# Mutations in a minibinder against acyl carrier protein

The target was acyl carrier protein from Pseudomonadota.

Target sequence: MVLSKEQSGVEARVLSVVTEVLAIEGEPPALESSLIEDLGADSLDRLSLFMALEDEFGDSISEEDAEGLATLRDIVECISGRLGENAVASQS

Starting binder sequence: SSESRRIAKEIIKELRDFLEKYKKEEDKEPADAYLRKLYFRYKEIVAEDKEVAPAVRKEFKKVLKELRKERRKARKQ

Structure prediction before any mutation:
Amino acid sequence: MVLSKEQSGVEARVLSVVTEVLAIEGEPPALESSLIEDLGADSLDRLSLFMALEDEFGDSISEEDAEGLATLRDIVECISGRLGENAVASQS
Amino acid sequence: SSESRRIAKEIIKELRDFLEKYKKEEDKEPADAYLRKLYFRYKEIVAEDKEVAPAVRKEFKKVLKELRKERRKARKQ
Repeated sequence: MVLSKEQSGVEARVLSVVTEVLAIEGEPPALESSLIEDLGADSLDRLSLFMALEDEFGDSISEEDAEGLATLRDIVECISGRLGENAVASQS
Repeated sequence: SSESRRIAKEIIKELRDFLEKYKKEEDKEPADAYLRKLYFRYKEIVAEDKEVAPAVRKEFKKVLKELRKERRKARKQ
């Protein structure tokens, strides 16, 4: 089952931000890529990345959530989940 | 609030002073710890007053961009 087109758009936007911040050349990295082990992000890179993602998606990643985000897929799922939660919560 | 705005200006000034000090320092670990400290201070005041966020974020991104540039140059051999 494929998630909504909104989920797919989140994936593309996350990859764009990651590529720009980490200066990744060539093809976008796979979603299974680890920020530290595969992409080589140091502490400055991680801080820069989370700030850039907040610019792109608003306040979608909390400090609590950030500790559990090891891969790009984790980031995409975190953002997609919080965006969906915001929409559901406002419909109460 | 005027207090949150004053604290935001202090953080911005500390970021600017830090960038000048970092260019003279060889030791990266104190720099990273200091930036994380400033980042947490920023998150605290934004939680109370979101209107100060844009100015502080702009300065953070500027400093981080410069530091990443310097580290990338050092890593190229």

All structures and binding effects here are model predictions, and experiments might show otherwise.

## Y39->F and R71->K

In the binder's second helix, Y39 lay against target L47 and M51. In its third, R71 formed a salt bridge with target D42 and touched L44. Under Y39->F and R71->K together, predicted affinity hardly moved, and the starting design remained the running best. F39 kept both nonpolar contacts, while K71 kept the bridge but left L44, which binder L35 now reached. Retaining the ring and the charge probably preserved what mattered.

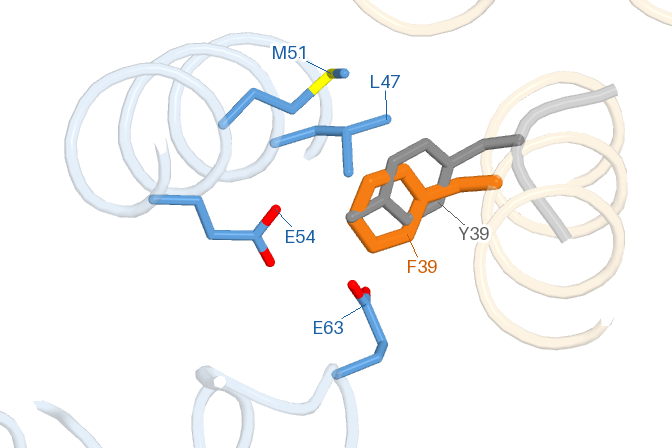
Y39->F is shown with target L47, M51, E54 and E63, with the old side chain gray, the new one orange and target residues blue. Only one of the repeated predictions is pictured each time, with dashes for its possible hydrogen bonds; the text follows the consensus of the predictions, so the two can differ.

## L64->M

Binder L64, in helix 3, rested on target L47. When L64->M was introduced, the modelled complex was about as tight as before, and the mutation was dropped. Methionine reached target L44, S48 and M51 as well as L47. The cost of ordering a more flexible chain may have offset the wider contact.

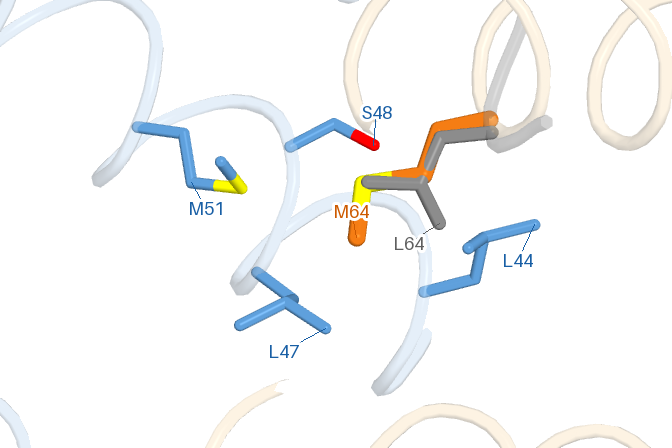
L64->M is shown with target L44, L47, S48 and M51.

## R68->K

Binder R68, also in helix 3, touched target V21 and S48. Per the model, R68->K probably made little difference to affinity, so arginine stayed. Lysine instead formed a salt bridge with target D45, and binder Y42 met target M51. The old and new contacts were apparently of similar worth.

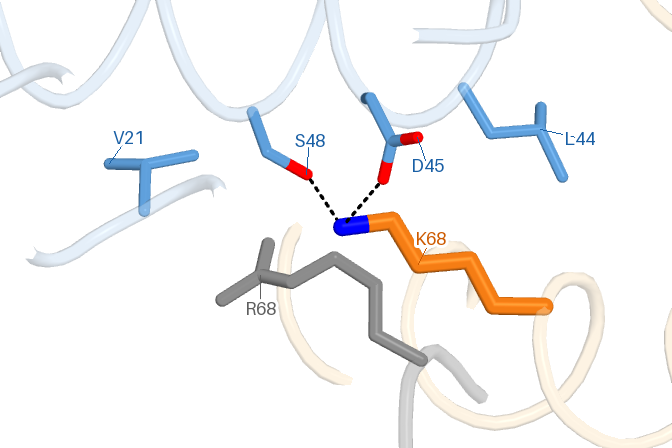
R68->K is shown with target V21, L44, D45 and S48.

## R57->H

From helix 3, binder R57 lay across target M51 and formed salt bridges with E54 and D55. Following R57->H, predicted binding was essentially unaltered, and the variant was set aside. Histidine touched M51 and E54 and hydrogen-bonded to D55, which may have compensated for the lost bridges.

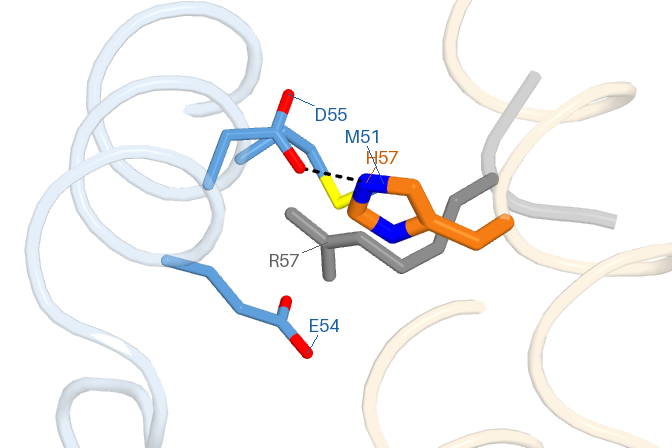
R57->H is shown with target M51, E54 and D55.

## I45->L

Binder I45, in helix 2, had no lasting contact with the target. Predicted binding with I45->L improved, and this variant became the running best. Leucine made no steady contact either, but binder Y39 gained a hydrogen bond to target E54, and binder R68 settled against target D45. The effect was presumably indirect: leucine suits helices better than β-branched isoleucine and may have adjusted the binder's own packing.

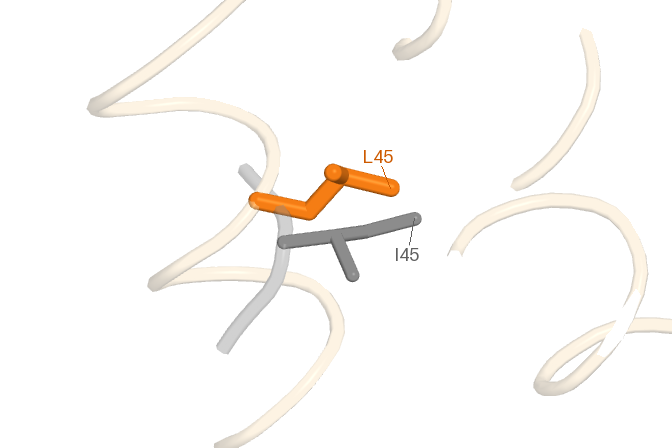
I45->L is shown with no target residue close enough to be drawn.

## L67->I

Binder L67, in helix 3, sat against target L44. Under L67->I, computed affinity moved downward, and the mutation was rejected. Isoleucine only grazed L44. Although binder L35 gained contact with that residue, binder R68 lost it, and binder R75 lost a salt bridge to target D42. Branching close to the backbone probably gave the wrong shape for reaching L44.

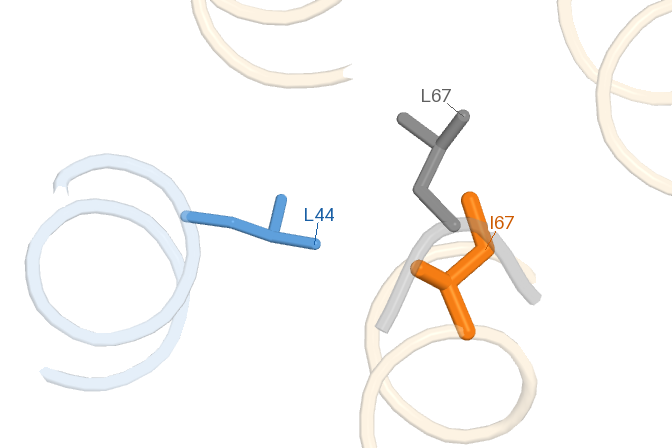
L67->I is shown with target L44.

## K61->A

Binder K61, in helix 3, formed a salt bridge with target D55. When K61->A was introduced, the predicted complex was weaker, so lysine stayed. Alanine made no sustained contact, and binder R57 lost a hydrogen bond to the backbone of target M51, although binder L64 gained contact with target L44. Removing the charge that faced D55 was the likely cost.

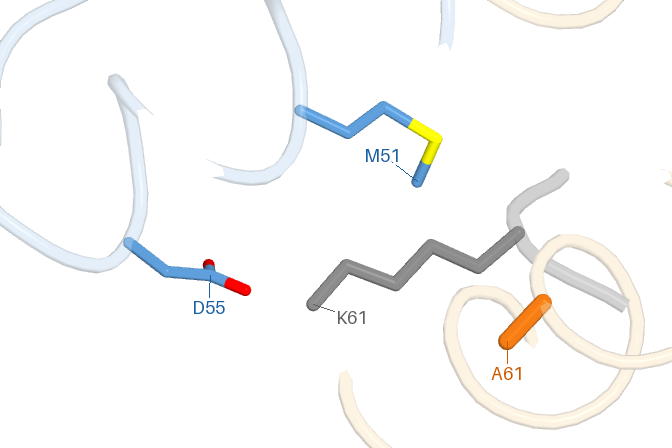
K61->A is shown with target M51 and D55.

## V46->R

Binder V46, in helix 2, made no steady contact with the target. Per the model, V46->R probably left affinity about the same, and it was not kept. The arginine formed a salt bridge with target D59. Binder R36 also paired with target E67, and binder R71 hydrogen-bonded to target S43. Such polar contacts may have barely repaid the cost of displacing water.

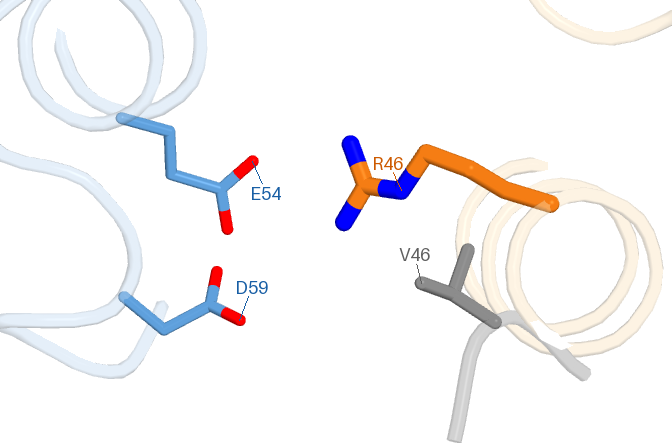
V46->R is shown with target E54 and D59.

## R68->K with L45 present

In the running best, binder R68 touched target L44, D45 and S48, formed a salt bridge with D45 and hydrogen-bonded to the backbone of V21. Following R68->K, modelled binding was largely unaltered, and the running best stood. Lysine made only a hydrogen bond to S48, but binder R36 engaged target E67 and the backbone of E63. Those gains may have masked a local loss.

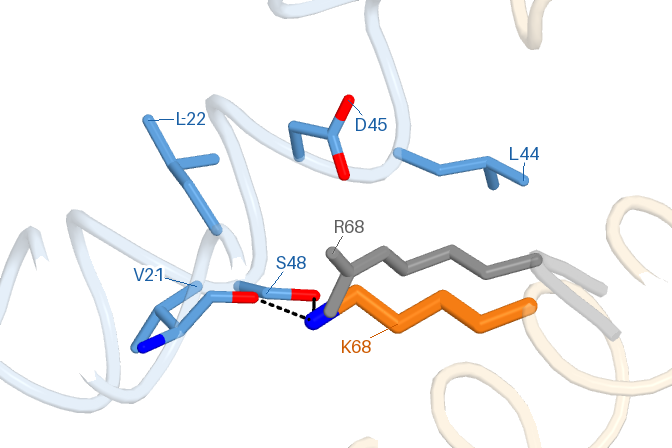
R68->K is shown with target V21, L22, L44, D45 and S48.

## Y39->F

Binder Y39 now hydrogen-bonded to target E54 besides covering L47 and M51. Predicted binding with Y39->F roughly held, and tyrosine was retained. Phenylalanine lost the hydrogen bond but kept both nonpolar contacts, while binder R68 gained contact with target V21. In this background, the ring seemed to matter more than its hydroxyl.

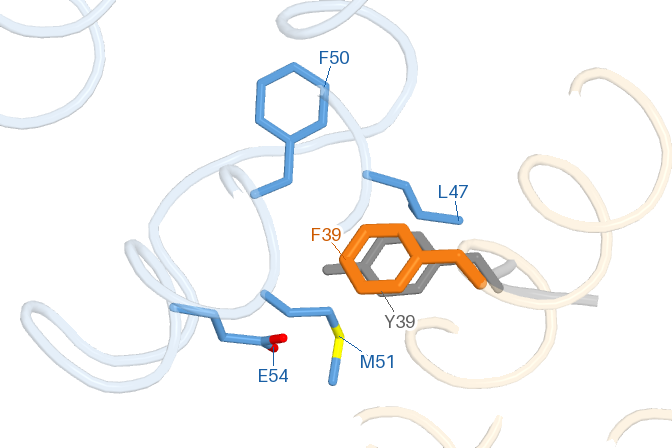
Y39->F is shown with target L47, F50, M51 and E54.

## R71->M

Binder R71 touched target D42 and L44 and formed salt bridges with D42 and D45. Under R71->M, predicted affinity fell, and the variant was discarded. Methionine still touched D42 and L44 but could form neither bridge. Binder R57 also lost its bridge to target E54, and binder R68 lay against target D45 no longer. Since lysine had been tolerated in the first variant, positive charge was probably the important property here.

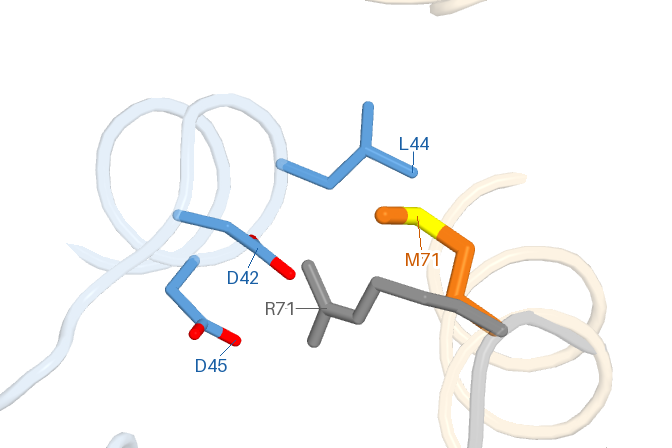
R71->M is shown with target D42, L44 and D45.

## L35->F

Binder L35, in helix 2, only brushed target L44 and L47. When L35->F was introduced, the modelled complex was tighter, making this the new running best. Phenylalanine rested against L47, probably filling space that leucine had left open. Binder L64 gained contact with target L44, and binder K43 and R68 gained hydrogen bonds to target S60 and S48, respectively. Binder D32 let go of target S43.

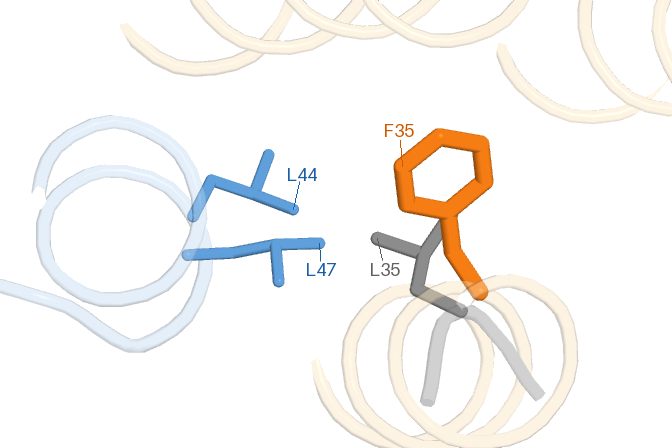
L35->F is shown with target L44 and L47.

## L67->M

Binder L67 still lay against target L44. Per the model, L67->M probably boosted affinity, and it was carried forward. Methionine touched the same residue, so the contacts alone did not explain the gain. Its long, unbranched chain may have fitted L44 more closely, consistent with the poorer prediction for isoleucine.

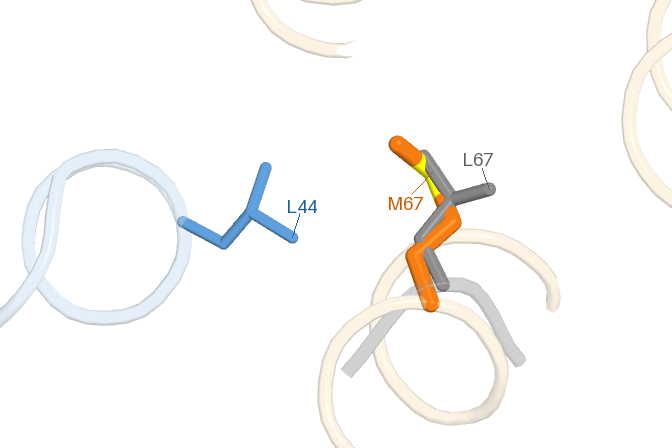
L67->M is shown with target L44.

## R68->K with L45, F35 and M67 present

Binder R68 now touched target L44, D45 and S48, with a salt bridge to D45 and hydrogen bonds to S48 and the V21 backbone. Following R68->K, predicted binding was reduced, so arginine stayed. Lysine kept the bridge, the S48 hydrogen bond and the L44 contact, but lost V21 and fitted less closely against D45 and S48. Arginine's broad guanidinium group can serve several partners at once. Unlike the earlier lysine variants, this one gained nothing elsewhere, which may explain the different outcome.

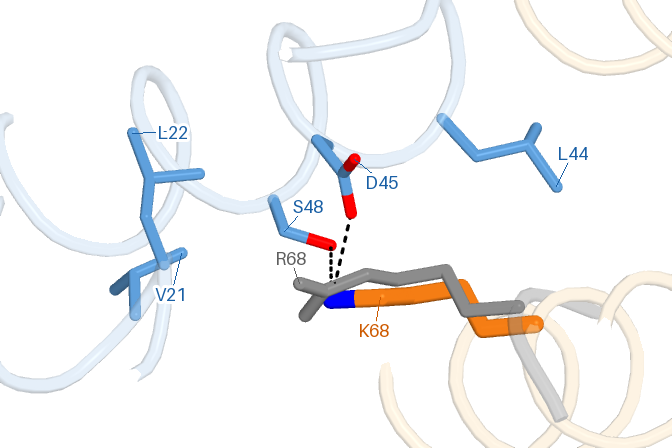
R68->K is shown with target V21, L22, L44, D45 and S48.

## Y39->F and V46->R

Binder Y39 covered target L47 and M51 and hydrogen-bonded to E54, while binder V46 remained out of steady contact. Predicted binding with Y39->F and V46->R worsened sharply, and both were rejected. F39 lost the hydrogen bond and added contact with target E63, while R46 formed a salt bridge with E54. Binder K43 lost its bonds to target E54 and S60, and binder F40 left E63, although binder R71 gained contacts with target D42 and L44.

Each mutation had been tolerated alone in an earlier background. Here R46 may have displaced K43 from E54, but the effects of the pairing and the changed background could not be separated.

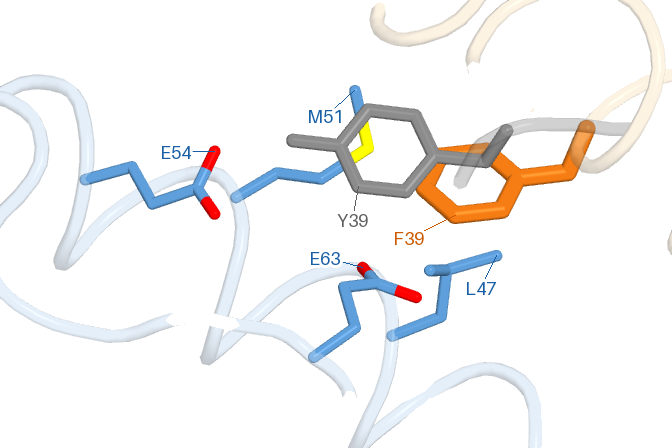
Y39->F is shown with target L47, M51, E54 and E63.

## R36->I and A53->Y

Binder R36, in helix 2, made only glancing contact with target S43 and L47. Binder A53, in helix 3, had no steady target contact. Under R36->I and A53->Y, computed affinity moved upward, and the pair entered the running best. I36 nestled against target S43, L44 and L47, while Y53 stayed out of steady contact. A compact nonpolar side chain plausibly suited this patch better than arginine, but Y53 could have helped indirectly, so neither mutation could be credited alone.

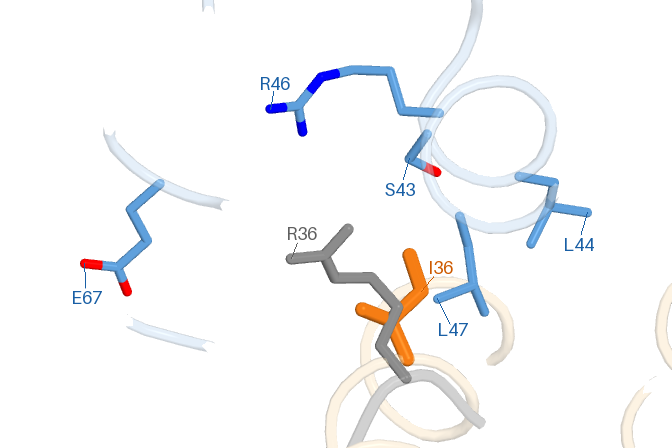
R36->I is shown with target S43, L44, R46, L47 and E67.

## K43->N and K61->F

Binder K43, in helix 2, formed a salt bridge with target E54 and hydrogen bonds to S60 and the I61 backbone. Binder K61 touched target M51 and paired with D55. When K43->N and K61->F were introduced, the predicted complex was weaker, and neither was kept. N43 scarcely reached E54 or S60, and F61 touched M51 and D55 without a bridge. Binder F40 gained contact with target A66, while binder R57 no longer lay against target M51. Removing two positive charges from an acidic surface was the likely cause, though their shares were unresolved.

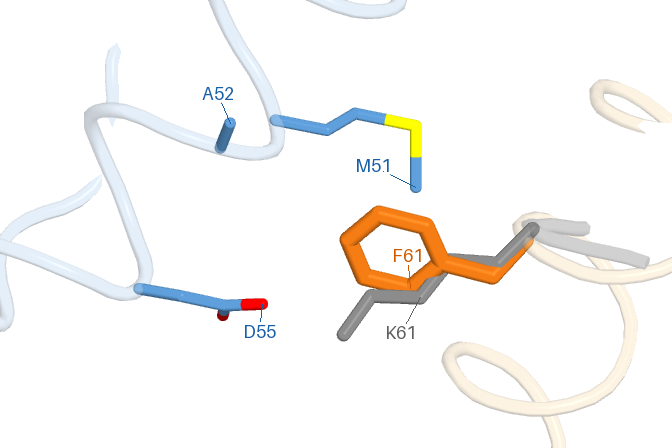
K61->F is shown with target M51, A52 and D55.

## The resulting design

The best design overall carried L35->F, R36->I, I45->L, A53->Y and L67->M. It was predicted to bind far better than the starting design, and its interface was modelled with confidence.

Final binder sequence: SSESRRIAKEIIKELRDFLEKYKKEEDKEPADAYFIKLYFRYKELVAEDKEVYPAVRKEFKKVLKEMRKERRKARKQ

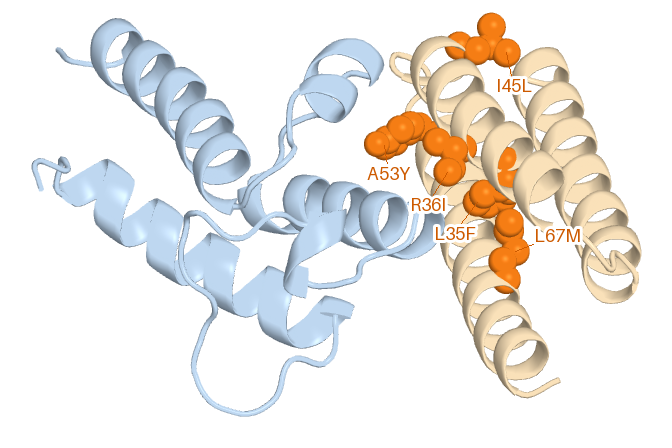
The whole final complex is shown with the target pale blue, the binder pale orange and side chains that differ from the start as orange spheres.

## What this target wants from a binder

The predictions favored nonpolar cover over the target's helical residues L44, L47 and M51. On the binder, that meant aromatic rings at 35, 39 and 40, isoleucine at 36, leucine or methionine at 64, and methionine at 67. Away from direct contact, they favored leucine at 45, while tyrosine at 53 was tested only alongside I36.

Around this patch, they favored positive side chains facing the target's acids: binder K43 at target E54 and the S60–I61 loop, binder K61 at target D55, and binder R68 at target D45, S48 and V21. Binder R57 spanned target E54 and D55, though histidine was tolerated. Positive charge was also favored at binder position 71, although R75 held target D42 in the final model.

The predictions argued against isoleucine at binder position 67, lysine at 68 in the improved interface, removing the charge at 61 or 71, and the pairs N43 with F61 and F39 with R46. Extra contacts did not by themselves improve predicted affinity, and a mutation tolerated in one background could be costly in another.